An arginine on a strand of the target sits amid a mostly hydrophobic patch, flanked by a helix bearing a phenylalanine and a glutamate. The target is a RelE/ParE family toxin of a type II toxin-antitoxin system from a Planctomycetota bacterium, and the binder is a nanobody, numbered sequentially along its chain. All structures and outcomes here are computed, so experiments could tell a different story.

Target: MSRVVLSEAARFDRREITAYTVERFGLAQARRLRDRFEATLNSLAESPLIGRTNEELDPPGRSFRYFVVMKSFIIVYEPTDAGIRVARLLHGARNLAAELDRDAGDED

Starting nanobody: QVQLQESGGGLVQAGGSLRLSCTASGRTLWLFAMGWFRQAPGKDREFVAAIRWFSGFTDNAGSVKGRFTISRDNAKNTVYLQMNSLKPEDTAVYYCAASSSYPLRSVSTADYWGQGTQVTVSS

Modelled complex:
Amino acid sequence: MSRVVLSEAARFDRREITAYTVERFGLAQARRLRDRFEATLNSLAESPLIGRTNEELDPPGRSFRYFVVMKSFIIVYEPTDAGIRVARLLHGARNLAAELDRDAGDED
Amino acid sequence: QVQLQESGGGLVQAGGSLRLSCTASGRTLWLFAMGWFRQAPGKDREFVAAIRWFSGFTDNAGSVKGRFTISRDNAKNTVYLQMNSLKPEDTAVYYCAASSSYPLRSVSTADYWGQGTQVTVSS
């Protein structure tokens, strides 16, 4: 069974995204977002190499993969032997998310 | 990899107001929080206020609560510190700081620092 491990920073991110979404868009939208994140994280744990690499975004000495969710959120993670370790869940990066999606098409 | 640039410091009379700005550039994707510390002559650098980069949640030191307000402008990658009802004891060099992995609360949690801007409050 593939495993999803969230860093402490990613746990903070998840709580903040949830609180913000409830405040701005209501409980129903927050539940949809939670379900989408959970499903996506499980899918990434089963296929850890799907996310894109991007050396320009990486902090020094680290290599991460980036996966766009719902056009405005980015899951930042590393593959592990058992699945993935999530470094961050980023919110509000729509311009960057659009760039990551375009690069996917261009590389084909 | 993140650069912070402050502005807005200066000389002001007690009871007056100032607004500090700090603009982040570089690899800002990873920022968790931005905020302000200050250092008075002969004292340690101390926390003033912080704001979470995306959620906008704020935290203020007790000594400035009710007088200082931190805010942000997402379009400009900028945070502001509005300082009202200034007192002579607010005189210090004010430093912008940012964290990438942890809430910004103490000097040890800051990963990036600005150069500092002097705020002087005269009696």

At the start, the binder's Trp30 in CDR1 lies against the target's Pro59, Phe64, Tyr66, Val76 and that arginine, Arg88. CDR2 meets the target's Glu16 and His91, while CDR3 reaches Phe12 and Arg88. Each round makes swaps in the working design, the best binder so far, and is compared with it.

Were the binder to carry R52H and F54Y in CDR2, how would it fare?

Result: Likely worse, with no reliable pose. Before the swaps, Arg52 forms a salt bridge with the target's Glu16, and Phe54 rests on its His91. A shorter, mostly neutral histidine would probably lose that bridge, though either swap could be responsible.

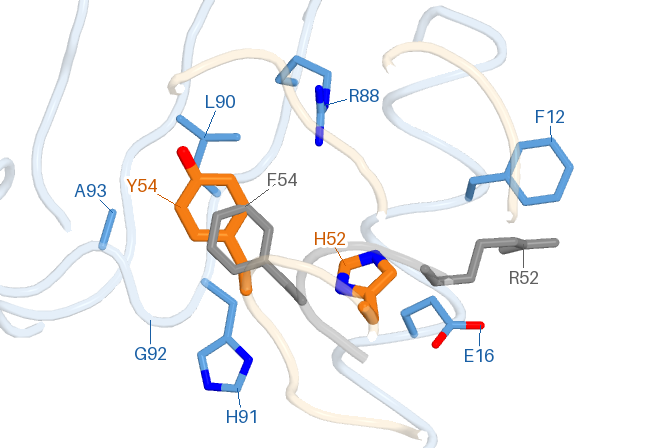
R52H and F54Y near the target's Glu16 and His91, with old side chains gray, new ones orange and target residues blue. Throughout, dashed lines are the polar contacts of just the one model drawn; only those that persist from model to model count as bonds in the text.

True or false: S100P with S101E in CDR3 would boost affinity.

Result: False; predicted affinity drops, and the placement becomes uncertain. Ser100 normally hydrogen-bonds through its backbone to the target's Arg88, and Ser101 grazes its Ala9. Proline may distort the loop, or glutamate may crowd it.

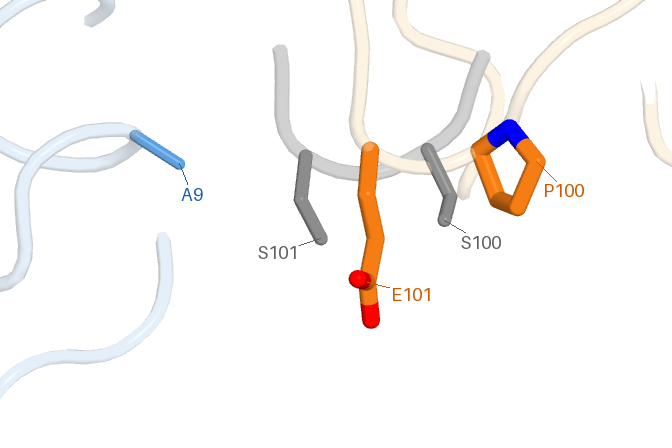
S100P and S101E beside the target's Ala9.

What do S100E and P103S in CDR3 do to binding?

Result: They leave predicted binding about unchanged and are not kept. Glu100 only brushes the target's Arg88, despite their opposite charges, and Ser103 gives up proline's packing on its Phe12. The contacts do not explain why these losses cost so little.

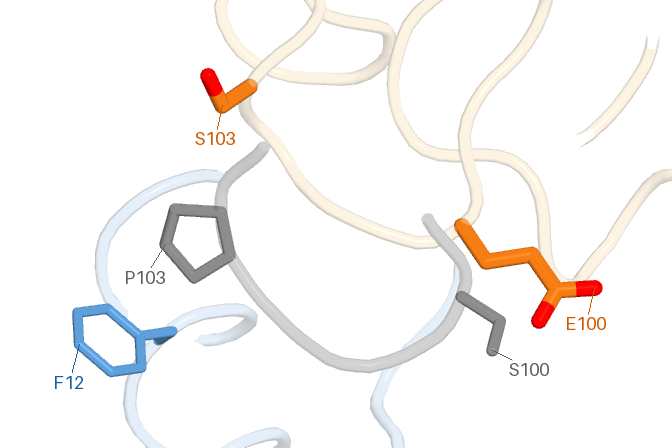
S100E and P103S with the target's Phe12.

Is F32Y in CDR1, together with S100Q, expected to enhance or reduce affinity?

Result: Expected to reduce it, and no dependable pose emerges. Phe32 originally packs against the target's Phe12, where an added hydroxyl may fit poorly. Glutamine could also upset the backbone bond from position 100 to the target's Arg88.

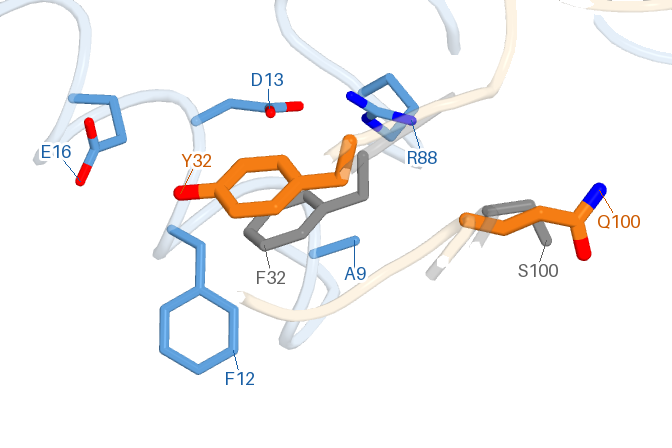
F32Y and S100Q near the target's Phe12, Glu16 and Arg88.

Assuming F54L were built, would it beat the working design?

Result: Most likely, yes, and it is carried forward. Phe54 packs only on the target's His91, whereas Leu54 also reaches Glu16, Ile17 and Tyr20. The binder's Ser55 gains a backbone hydrogen bond to Glu16. A branched hydrophobic side chain seems to settle against this helix better than a flat ring.

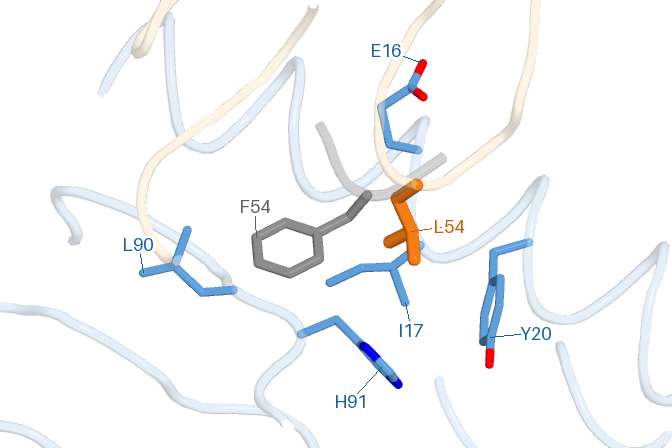
F54L among the target's Glu16, Ile17, Tyr20 and His91.

How would the binder fare with R27K in CDR1 and Y102R in CDR3?

Result: Likely better, so both join the working design. Position 27 shifts its hydrogen bond from the backbone of the target's Leu57 to that of Asp58. Arg102 drops tyrosine's contacts with the target's Glu8 but still packs on Phe12. Positive charge may suit this acid-rich site, though neither swap can be credited alone.

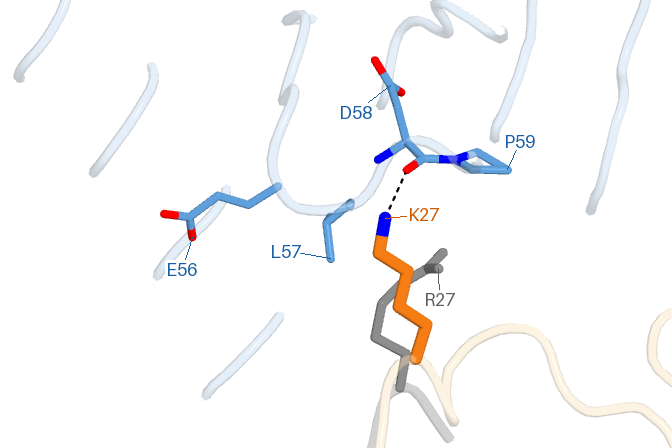
R27K beside the target's loop from Glu56 to Pro59.

True or false: S55T with P103L would raise affinity.

Result: False; predicted affinity falls sharply. Thr55 keeps a hydrogen bond to the target's Glu16 and adds packing on Tyr20, but loses serine's backbone bond. Leu103 meets the target's Phe12 as proline does. The binder's Leu54 slips off Tyr20, and its Phe32 and Arg52 stop packing on Glu16, suggesting a poorer fit along the helix.

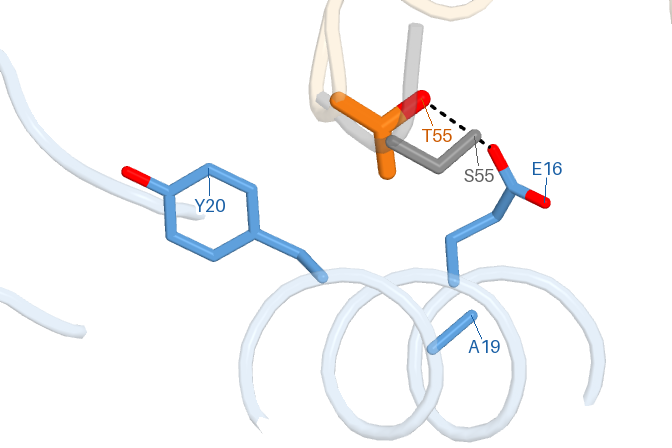
S55T near the target's Glu16, Ala19 and Tyr20.

What does L54A do to binding?

Result: It is predicted to impair binding greatly. Alanine only skims the target's Tyr20 and His91, losing leucine's packing on them and on Glu16 and Ile17. The backbone bond from the binder's Ser55 goes too. Leucine's bulk apparently both fills the space and positions its neighbor.

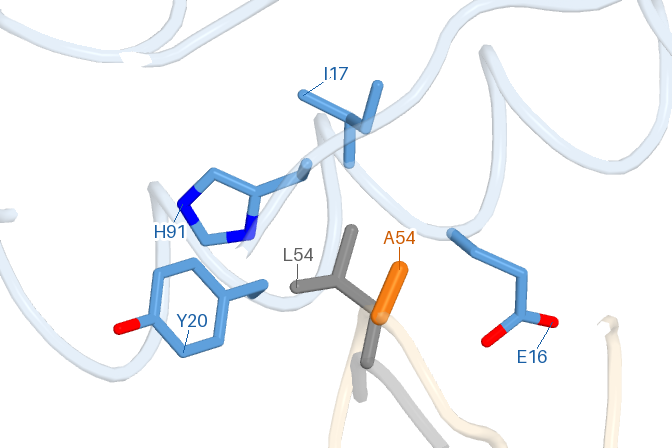
L54A facing the target's Glu16, Ile17, Tyr20 and His91.

Should K27Y with S100D enhance affinity or reduce it?

Result: It is expected to reduce it. Tyr27 trades the bond to the target's Asp58 backbone for packing and a backbone contact at Leu57, while Asp100 preserves the backbone bond to Arg88. The binder's Trp30 loses its hydrogen bond to Leu57 and its packing on Tyr66, perhaps because the new ring displaces it.

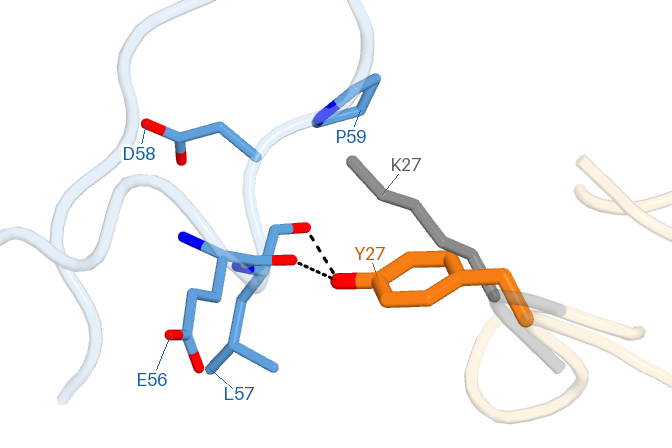
K27Y beside the target's Leu57 and Asp58.

Would a variant with F32Y and S55R beat the working design?

Result: Probably not; it is predicted to fall far short, without a trustworthy pose. Phe32 otherwise packs on the target's Phe12 and Glu16, and Ser55 hydrogen-bonds to Glu16. Arginine offers a complementary charge but may be too large. F32Y has now featured in two setbacks, neither of which isolates it.

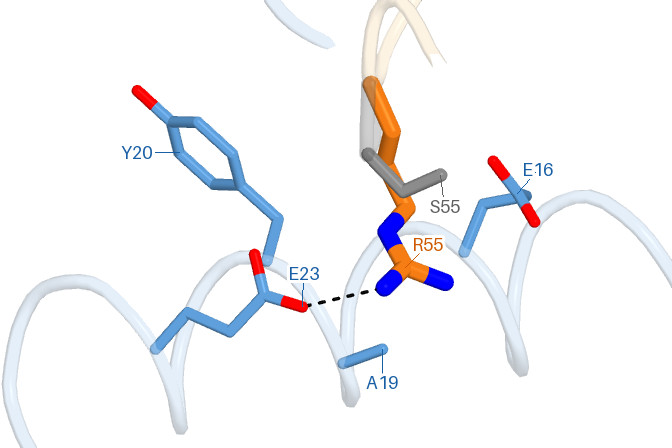
S55R near the target's Glu16, Tyr20 and Glu23.

Were the binder to carry S55N and S101W, how would it compare?

Result: Likely worse. Trp101 packs on the target's Phe64 and Arg88, where serine makes little contact. Asn55, however, replaces both hydrogen bonds to Glu16 with packing on Glu16 and Tyr20, and the binder's Phe32, Leu54 and Arg102 each lose a helix contact. The new packing seems not to repay these losses.

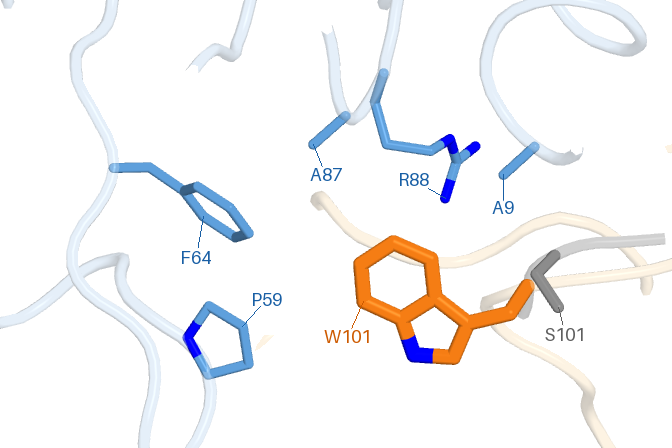
S101W by the target's Phe64 and Arg88.

True or false: R52F with P103A would strengthen binding.

Result: False; modelled binding is far weaker, with no settled pose. Phenylalanine cannot form Arg52's salt bridge to the target's Glu16, and alanine offers Phe12 less surface than proline. Since losing proline is tolerated in the round with P103S, the bridge is the likelier cause.

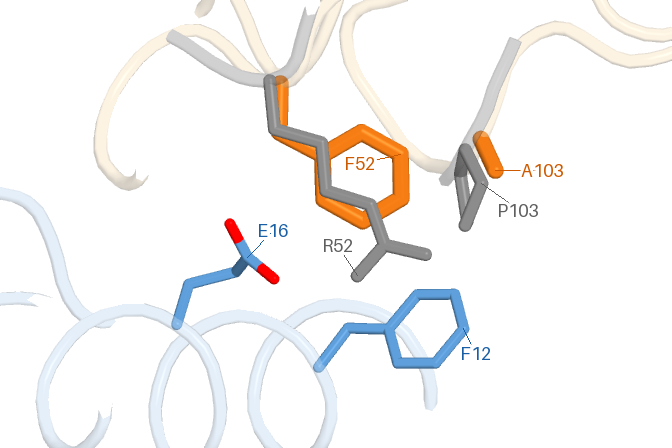
R52F and P103A near the target's Phe12 and Glu16.

What do L29I in CDR1 and S101G in CDR3 do to binding?

Result: They greatly enhance predicted binding and enter the working design. Ile29 keeps leucine's contact with the target's Leu90 and exchanges Leu96 for Gly92. Gly101, like serine, hardly meets the target. The binder's Trp30 gains packing on Leu57, and its Ser100 now bonds to Arg88 through the side chain instead of the backbone. Isoleucine's shape, glycine's flexibility or both may let the loops seat better.

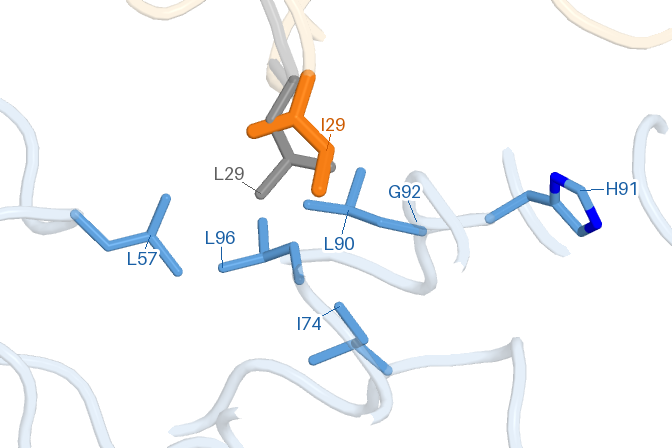
L29I among the target's Leu90, Gly92 and Leu96.

Is S55P expected to enhance or reduce affinity?

Result: Expected to reduce it greatly. Proline has neither a hydroxyl nor a backbone NH, and both bonds to the target's Glu16 vanish, leaving a faint touch on Tyr20. The binder's Trp30, Leu54 and Ser100 also lose contacts, so this serine appears to steady much of the interface.

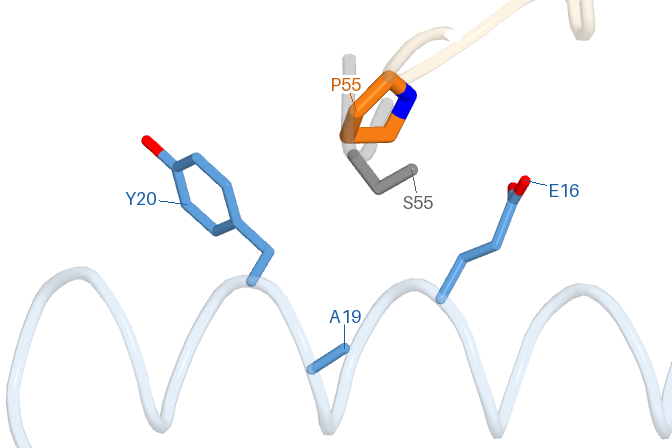
S55P beside the target's Glu16, Ala19 and Tyr20.

If I29K and P103I were built together, would they beat the working design?

Result: Probably not; predicted binding is far poorer, and the pose is doubtful. Lysine would bring a charge to where Ile29 packs on the target's Leu90 and Gly92. Isoleucine might also alter how position 103 meets Phe12.

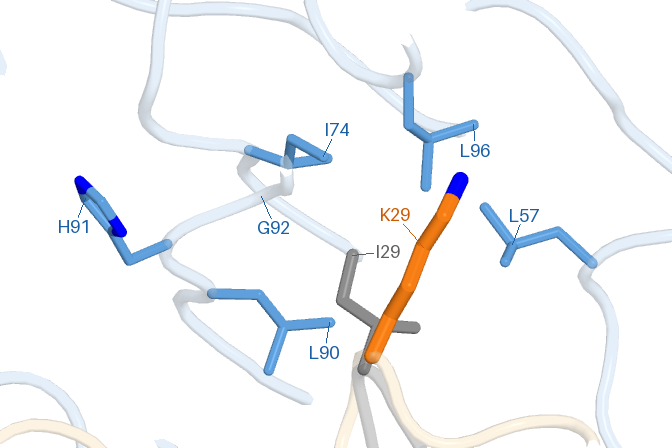
I29K near the target's Leu90 and Gly92, with the variant laid onto the earlier design's pose.

How would the binder fare with G101L and R102W?

Result: Likely far worse, with no convincing placement. Gly101 lies close to the target's Ala9, Phe12 and Arg88, and Arg102 packs on Phe12. Two bulky hydrophobic replacements may crowd the loop or remove useful flexibility and charge.

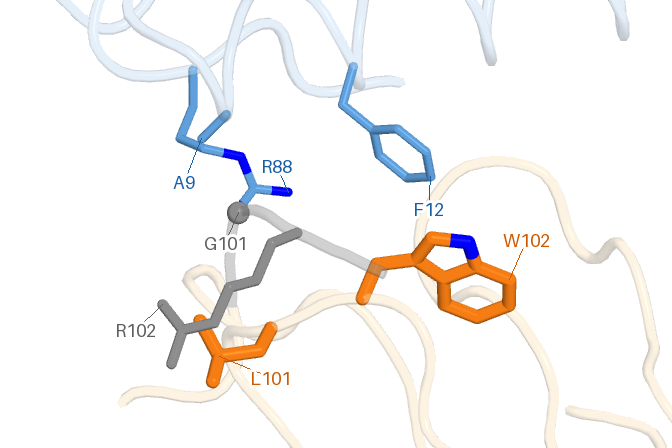
G101L and R102W near the target's Ala9, Phe12 and Arg88.

True or false: L31Y with F32N in CDR1 would boost affinity.

Result: False; computed affinity goes down. Leu31 just brushes the target's Arg88, and Tyr31 finds no lasting contact. Asn32 still meets the target's Phe12 but no longer Glu16, and the binder's Arg52 takes over from Arg102 in packing on Phe12. A small polar side chain probably covers this spot less well than phenylalanine.

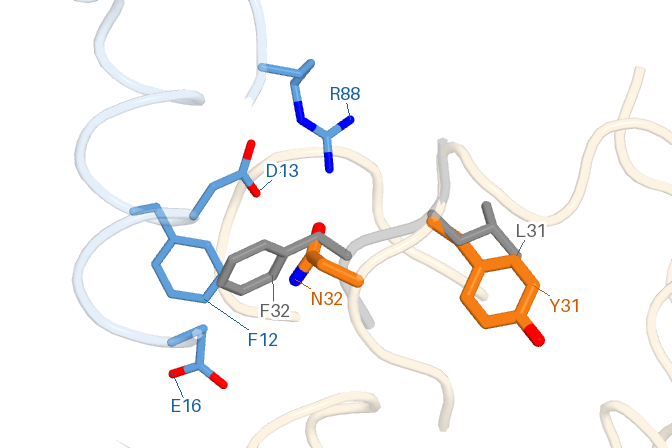
L31Y and F32N near the target's Phe12, Glu16 and Arg88.

The best design overall carries R27K, L29I, F54L, S101G and Y102R. It is predicted to bind far better than the starting nanobody, with a confidently modelled interface.

Final nanobody: QVQLQESGGGLVQAGGSLRLSCTASGKTIWLFAMGWFRQAPGKDREFVAAIRWLSGFTDNAGSVKGRFTISRDNAKNTVYLQMNSLKPEDTAVYYCAASSGRPLRSVSTADYWGQGTQVTVSS

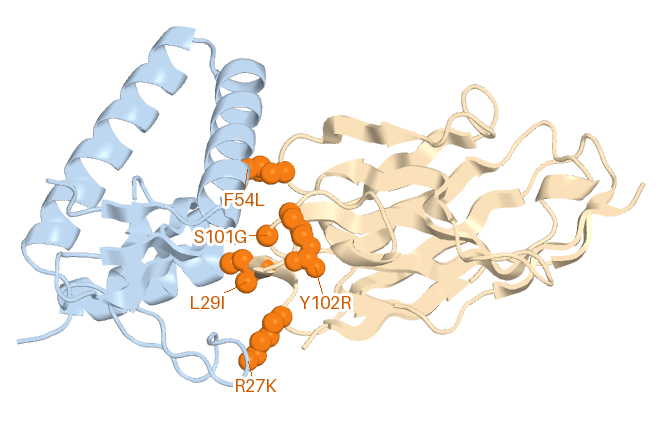
The final complex, with the target pale blue, the binder pale orange and side chains that differ from the start as orange spheres.

What does this target want from a binder? The predictions favor a large aromatic anchor at binder position 30, where tryptophan, never itself swapped, spans the target's Leu57, Pro59, Phe64, Tyr66, Val76, Arg88 and Leu90. On the helix, they favor leucine at 54 against the target's Ile17 and Tyr20, with serine at 55 hydrogen-bonding to Glu16. Swaps made singly support these two choices most directly.

Paired swaps suggest keeping the binder's Arg52 for its salt bridge and Phe32 against the target's Phe12. They also point to a branched hydrophobic residue at 29, a compact Ser100 and Gly101 beside the target's Arg88, and positive side chains at 27 and 102.

The predictions argue against shrinking position 54 or putting proline at 55. More tentatively, they discourage larger residues at 55, charge at 29, polar groups at 32 and added bulk at 101 to 103, even where it creates new contacts.